# Side-chain replacements in a minibinder against an acyl carrier protein

Target, an acyl carrier protein from Hyphomicrobiales: MQLYDVVAGVLKIDPSDLCEQSNALNTPNWDSLRHIELMLAVETTFGANFSMAEMVSMQDLGDMRKLLEVKGVKFDDSEPIRLSA

Starting 70-residue minibinder: PSYDDELDEIERLRPDSPEIKRQIEILRRIRPRNEPIGIAFLRIVKRSGSKRRVEMFLKLGIMKILRDNQ

The target site is largely helical. Leu33, Ile36, Leu40, Met52, Ala53, Met55 and Val56 form a nonpolar surface, accompanied by Ser32, Glu43, Ser57 and the Asn49–Phe50–Ser51 loop. The binder faces it with helices 3 and 4.

All structures and outcomes come from a prediction model and its scoring of the interface, with nothing measured in a laboratory. Each mutant is made from the running best and compared with it. Replacements are always in the binder, and target residues are identified as such.

## 1. p.Arg47Glu, p.Lys64Ile, p.Arg67Leu, p.Asp68Phe

This mutant is inferior to the starting design by the score and has no reliable pose. In the starting design, Lys64 forms a salt bridge with target Glu43 and hydrogen bonds to target Asn49 and the Phe50 backbone, while Arg67 and Asp68 bond to target Asn49 and the Met52 backbone, respectively. Hydrocarbon side chains cannot make such bonds, which may explain the loss.

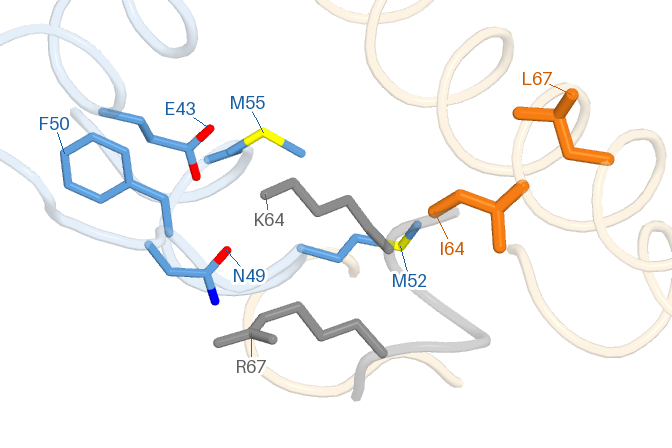
p.Lys64Ile and p.Arg67Leu overlaid on the earlier pose near target Glu43, Asn49 and Phe50, with old side chains gray, new ones orange and target residues blue. In every panel, a dashed line is a polar contact in that particular model; the text counts only contacts that most of the models share.

## 2. p.Leu60Val, p.Lys64Tyr, p.Arg67Lys, p.Asp68Glu

These replacements are expected to hurt, and the model cannot place the mutant with confidence. Positions 67 and 68 keep their charges, but tyrosine cannot reproduce the Lys64 salt bridge. Valine also has less reach than Leu60, which lies against target Ile36, Leu40 and Met55.

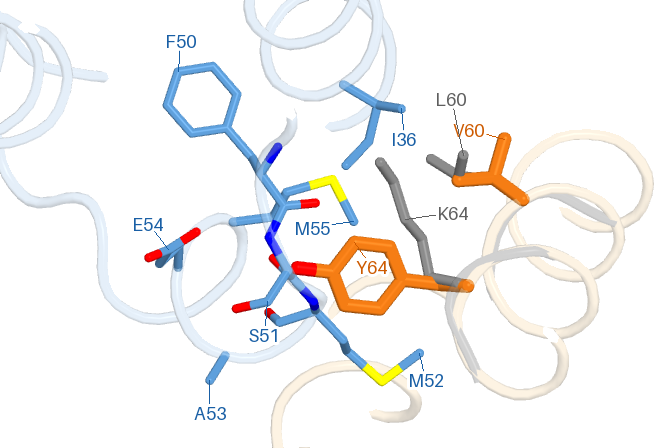
p.Lys64Tyr and p.Leu60Val overlaid on the earlier pose beside target Ile36, Phe50, Met52 and Met55.

## 3. p.Ser48Val

The mutant is more likely to bind, by the model, and becomes the running best. Ser48, in helix 3, has no persistent partner, whereas valine rests against target Leu33. The gain probably comes from covering that leucine with a nonpolar group.

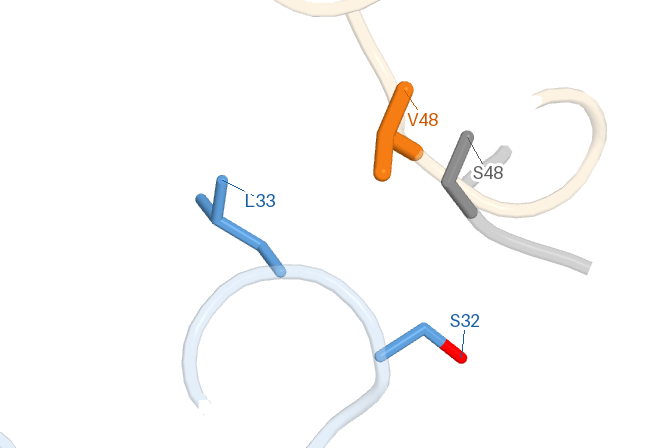
p.Ser48Val with target Ser32 and Leu33.

## 4. p.Arg47Thr, p.Phe57Leu

The pair gives a predicted gain and is carried forward. Thr47 only grazes target Ser32, as arginine does, and Leu57 in helix 4 meets target Leu33 and Ile36, like the phenylalanine it replaces. These unchanged contacts do not explain the improvement.

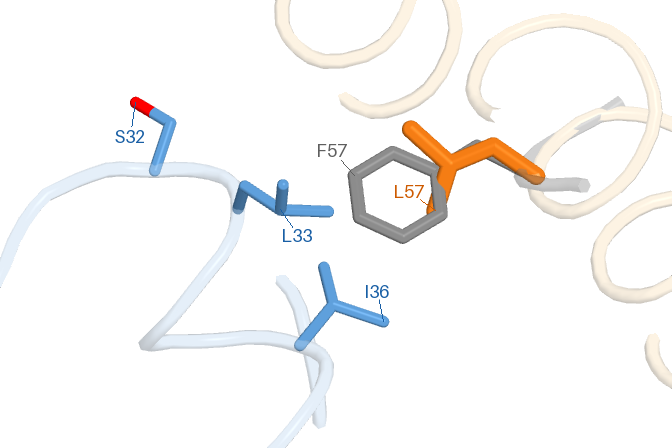
p.Phe57Leu with target Ser32, Leu33 and Ile36.

## 5. p.Arg14Tyr, p.Phe41Trp

A large predicted loss follows, with no dependable pose. In the running best, Arg14 sits in a loop without steady target contact, and Phe41 in helix 3 presses against target Met52 and Val56. The larger tryptophan ring may be hard to accommodate in this background, although it is not tested alone.

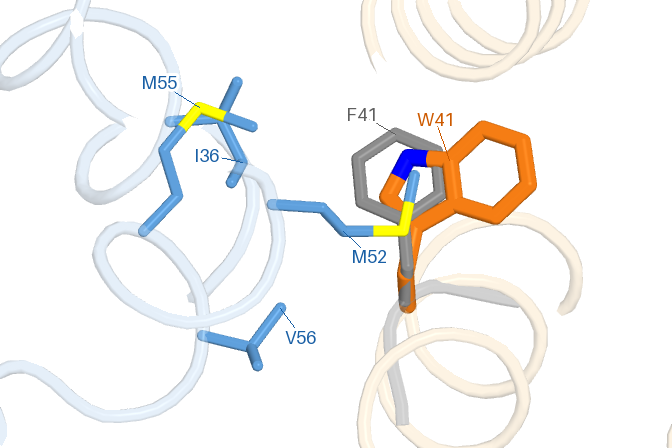
p.Phe41Trp overlaid on the earlier pose among target Ile36, Met52, Met55 and Val56.

## 6. p.Gly38Ala, p.Ala40Leu, p.Leu60Tyr, p.Asp68Glu

This mutant is far inferior by the score. Tyr60 retains leucine's contacts with target Leu40 and Met55, reaches target Ile36 and hydrogen-bonds to target Glu43. Position 38 still just brushes target Met52.

However, Leu40 of the binder nearly loses alanine's contact with target Val56. Glu68 keeps the backbone hydrogen bond but leaves target Ser51, and Lys64 no longer lies against target Met52 and Met55. The added bulk may disturb more packing than the new bond repays.

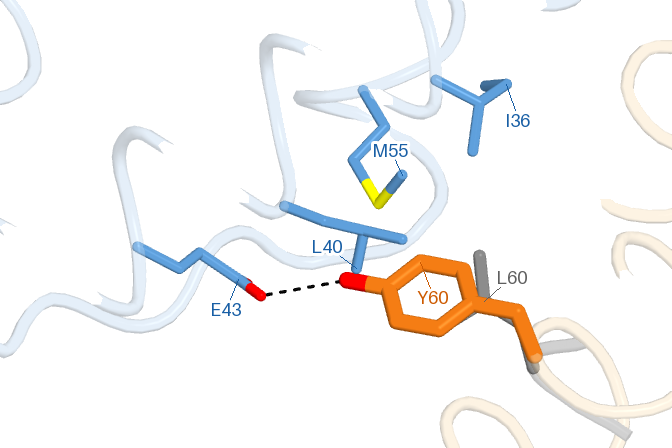
p.Leu60Tyr with target Ile36, Leu40, Glu43 and Met55.

## 7. p.Arg14Tyr, p.Phe41Trp, p.Thr47Arg, p.Arg53Asn

The model rates this mutant far more likely to bind, making it the running best. Trp41 keeps phenylalanine's contacts with target Met52 and Val56 and extends to target Ile36 and Met55, its broad ring spanning the nonpolar patch. The restored Arg47 now hydrogen-bonds to target Ser32, which Val48 also contacts in place of Ile44. Position 53 largely withdraws from target Leu33, Leu57 leaves it too, and Tyr14 has no steady partner.

Mutant 5 carries the same replacements at 14 and 41, so the opposite outcome depends on position 47, position 53 or both. Tryptophan may need suitable neighbors to settle into the site.

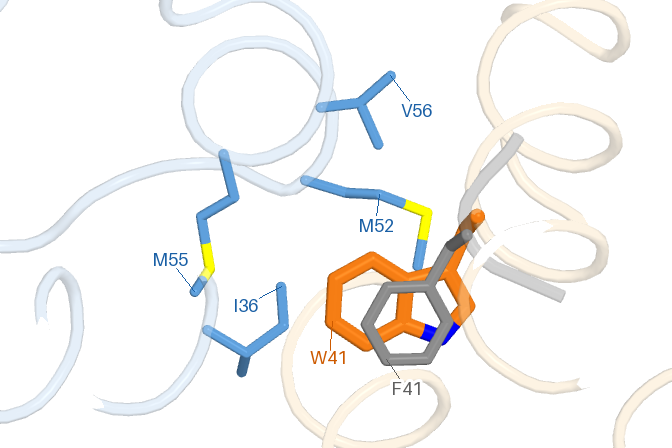
p.Phe41Trp with target Ile36, Met52, Met55 and Val56.

## 8. p.Gly38His, p.Arg47Asn, p.Lys64Phe, p.Ile65Leu

The combination is expected to hurt considerably, and its placement is uncertain. Phenylalanine lacks the charged amine of Lys64, and asparagine may be too short to bond to target Ser32 as Arg47 does. Positions 38 and 65, both near target Met52, change size or shape as well, so no single cause stands out.

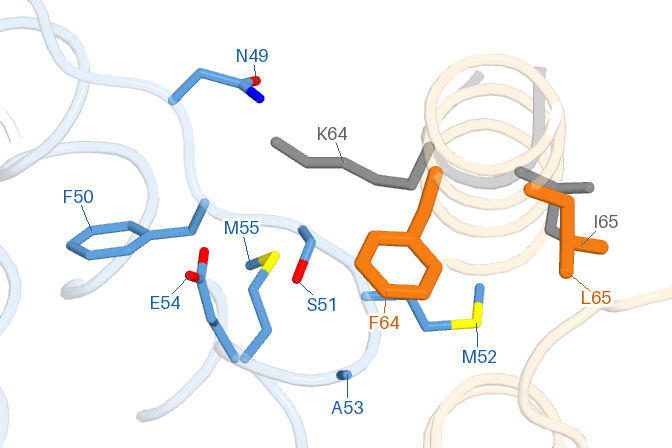
p.Lys64Phe and p.Ile65Leu overlaid on the earlier pose beside target Asn49, Phe50, Met52 and Met55.

## 9. p.Ile37His, p.Leu57Ile, p.Leu60Tyr, p.Lys64Arg

This mutant is much less likely to bind, by the model, which finds no convincing pose. Histidine puts a polar ring where Ile37 meets target Met52 and Ala53, and the leucines touching target Ile36 and Leu40 both change shape. Arginine preserves the charge at 64, but that is not enough in this combination.

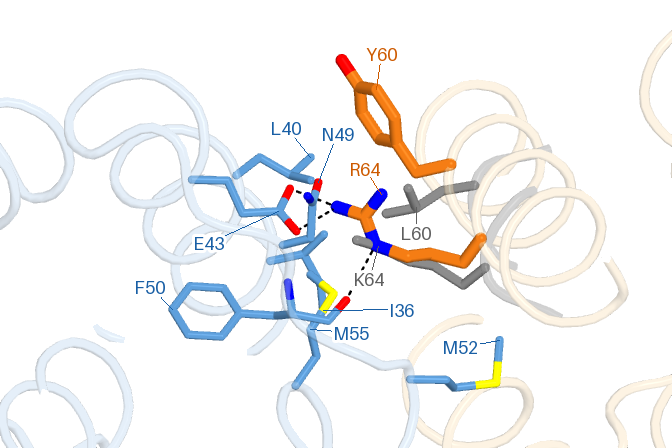
p.Lys64Arg and p.Leu60Tyr with target Leu40, Glu43, Asn49 and Met55.

## 10. p.Val48Ala

The shorter side chain brings a predicted loss. Valine contacts target Ser32 and Leu33, while alanine holds neither steadily. Together with mutant 3, this suggests that position 48 needs enough nonpolar bulk to reach them.

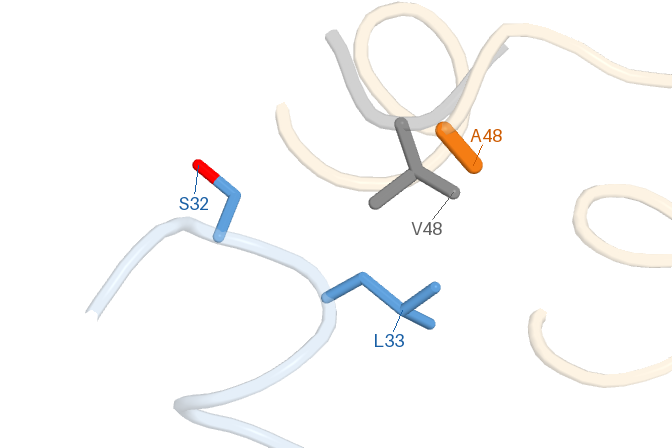
p.Val48Ala with target Ser32 and Leu33.

## 11. p.Leu57Tyr, p.Lys64Glu

By the score, the mutant is markedly inferior, and no trustworthy pose emerges. Glutamate at 64 would set a negative charge beside target Glu43, plausibly turning attraction into repulsion. Tyrosine also adds bulk where Leu57 meets target Ile36.

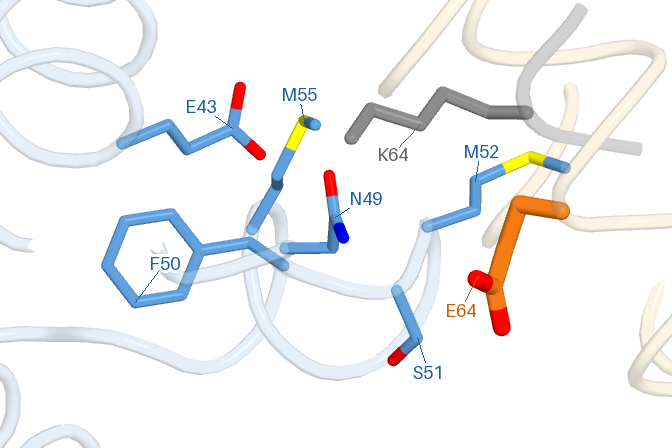
p.Lys64Glu with target Glu43, Asn49, Phe50 and Met52.

## 12. p.Trp41Met, p.Val48Pro

These replacements produce a large predicted loss and leave the pose unresolved. Flexible methionine probably cannot cover the patch from target Ile36 to Val56 as tryptophan does. Proline lacks a backbone amide hydrogen and may distort helix 3 where valine meets target Ser32 and Leu33.

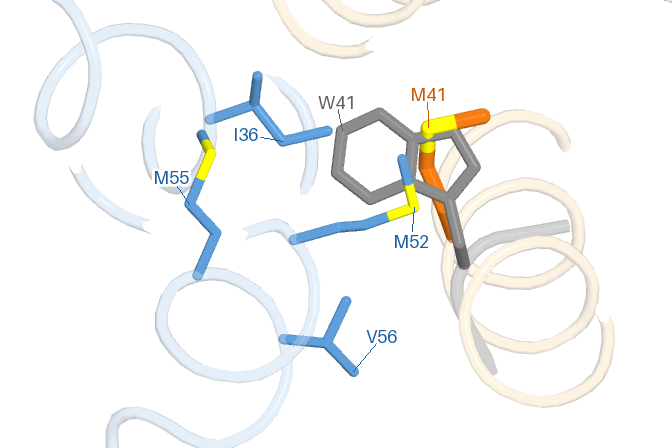
p.Trp41Met with target Ile36, Met52, Met55 and Val56.

## 13. p.Arg67Ala

This replacement alone is expected to hurt greatly. Arg67 both hydrogen-bonds to target Asn49 and lies against it, whereas alanine makes no lasting contact. Val48 also loses target Ser32, suggesting that the long polar side chain in helix 4 helps to position the binder as a whole.

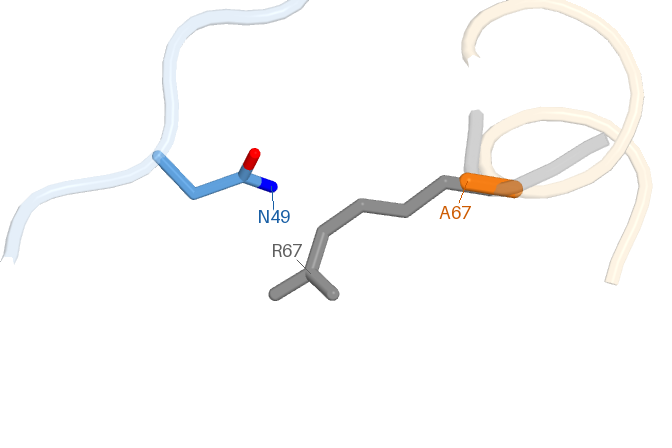
p.Arg67Ala with target Asn49.

## 14. p.Ile37Thr, p.Ala40Glu, p.Lys64Met, p.Asp68Glu

The model finds this mutant far less likely to bind and gives it no secure placement. Threonine and glutamate bring polar groups to positions 37 and 40, which face nonpolar target Met52, Ala53 and Val56. Methionine resembles the hydrocarbon stem of Lys64 but cannot form its salt bridge. Any of these, or the longer acid at 68, could contribute.

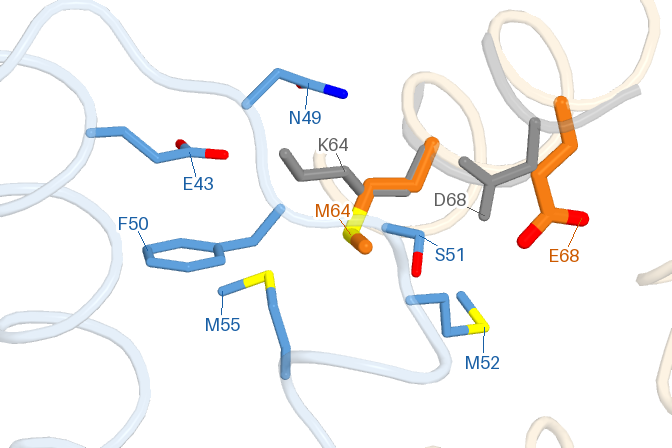
p.Lys64Met and p.Asp68Glu overlaid on the earlier pose near target Glu43, Asn49, Ser51 and Met52.

## 15. p.Trp41Phe, p.Leu57Lys

The result is a steep predicted loss, without a reliable pose. Phenylalanine at 41 is tolerated in earlier designs, but there it does not reach target Ile36 or Met55. Lysine would meanwhile bring a charge next to target Ile36, so both replacements may weaken the same nonpolar contact area.

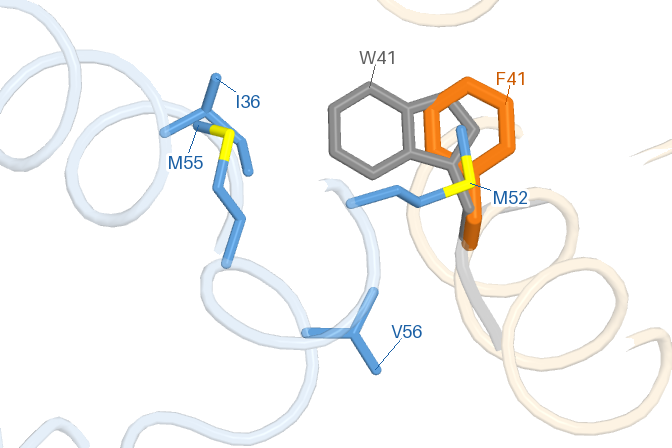
p.Trp41Phe overlaid on the earlier pose among target Ile36, Met52, Met55 and Val56.

## 16. p.Leu57Ala

The mutant is about equal by the score, and the running best keeps leucine. Alanine scarcely reaches target Ile36, but binder Met56 now contacts that residue, while Asn53 gains target Leu33 and Leu60 gains target Met55. These neighbors appear to compensate for the smaller side chain.

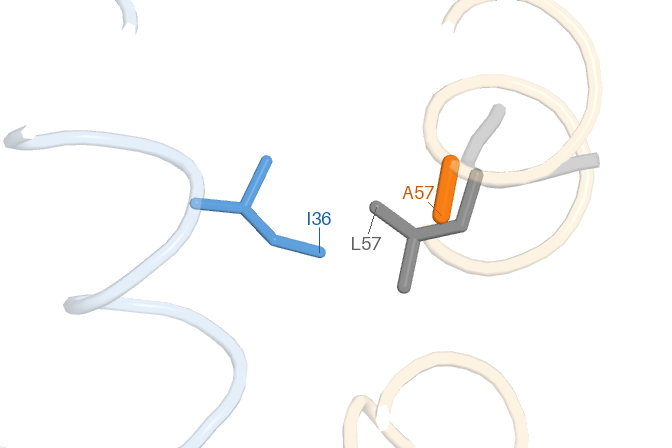
p.Leu57Ala with target Ile36.

## 17. p.Arg47Glu

Reversing this charge is expected to hurt severely, and the model no longer settles on a pose. Arg47 hydrogen-bonds to target Ser32. Since neutral threonine is tolerated in mutant 4, the loss may reflect repulsion from this acidic target as well as removal of that bond.

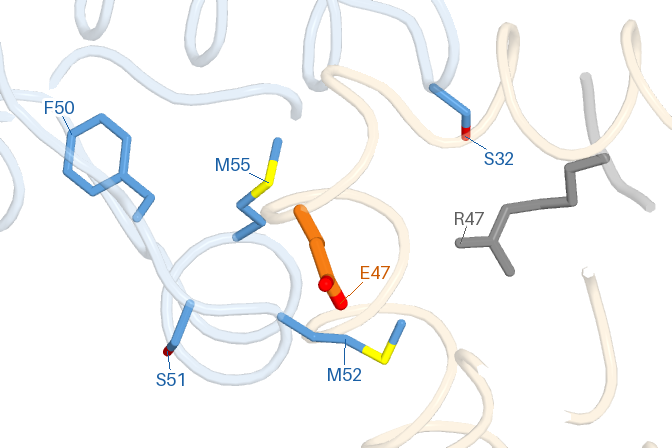
p.Arg47Glu overlaid on the earlier pose, with target Ser32, Phe50, Ser51, Met52 and Met55.

## 18. p.Ile37Val, p.Val48Leu, p.Met56Leu, p.Leu60Met

This mutant is far inferior by the score. Val37 still meets target Met52 and Ala53, Met60 still meets target Leu40, and Lys64 gains packing against target Phe50. Leu48 keeps target Leu33 but loses Ser32, and position 56 gives up its faint contact with target Leu33. Such modest differences do not readily explain so large a loss.

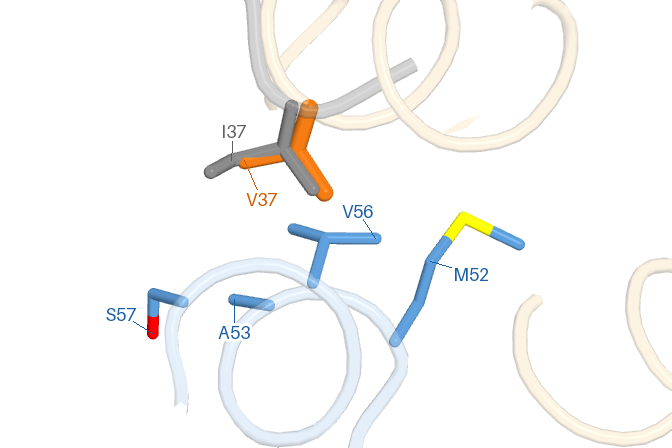
p.Ile37Val with target Met52, Ala53, Val56 and Ser57.

## The best design and what the target favors

Mutant 7 is the best overall: PSYDDELDEIERLYPDSPEIKRQIEILRRIRPRNEPIGIAWLRIVKRVGSKRNVEMLLKLGIMKILRDNQ

Its interface is confidently predicted and far superior to the start by the score. It carries p.Arg14Tyr, p.Phe41Trp, p.Ser48Val, p.Arg53Asn and p.Phe57Leu, with Arg47 back as it began.

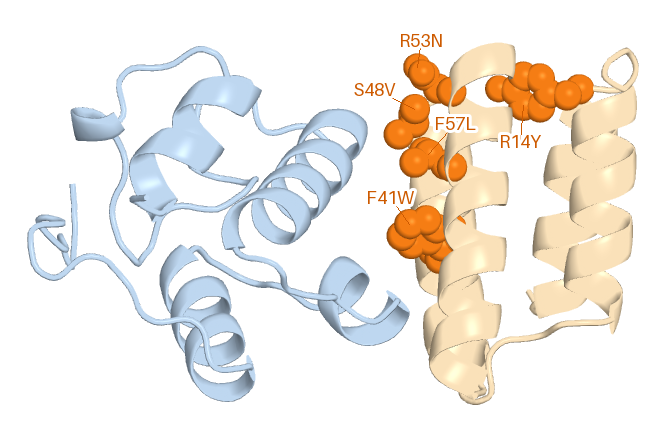
The final complex, with the target pale blue, the binder pale orange and side chains that differ from the start as orange spheres.

The predictions favor nonpolar coverage from helix 3. Trp41 spans target Ile36, Met52, Met55 and Val56, although it succeeds only alongside Arg47 and Asn53. Ile37, Ala40 and Ile44 pack around it, and Val48 covers target Leu33 better than serine or alanine. In helix 4, Leu60 and Ile65 contact target Leu40 and Met52, while position 57 accepts either leucine or alanine.

Around this core, the predictions favor Arg47 toward target Ser32, Lys64 toward target Glu43 and the adjoining loop, Arg67 toward target Asn49, and Asp68 toward the target Met52 backbone. They disfavor an acid at 47 and truncation at 48 or 67. Replacing Lys64 or putting polar groups against the nonpolar patch also looks risky, though that evidence comes only from mutants with several replacements.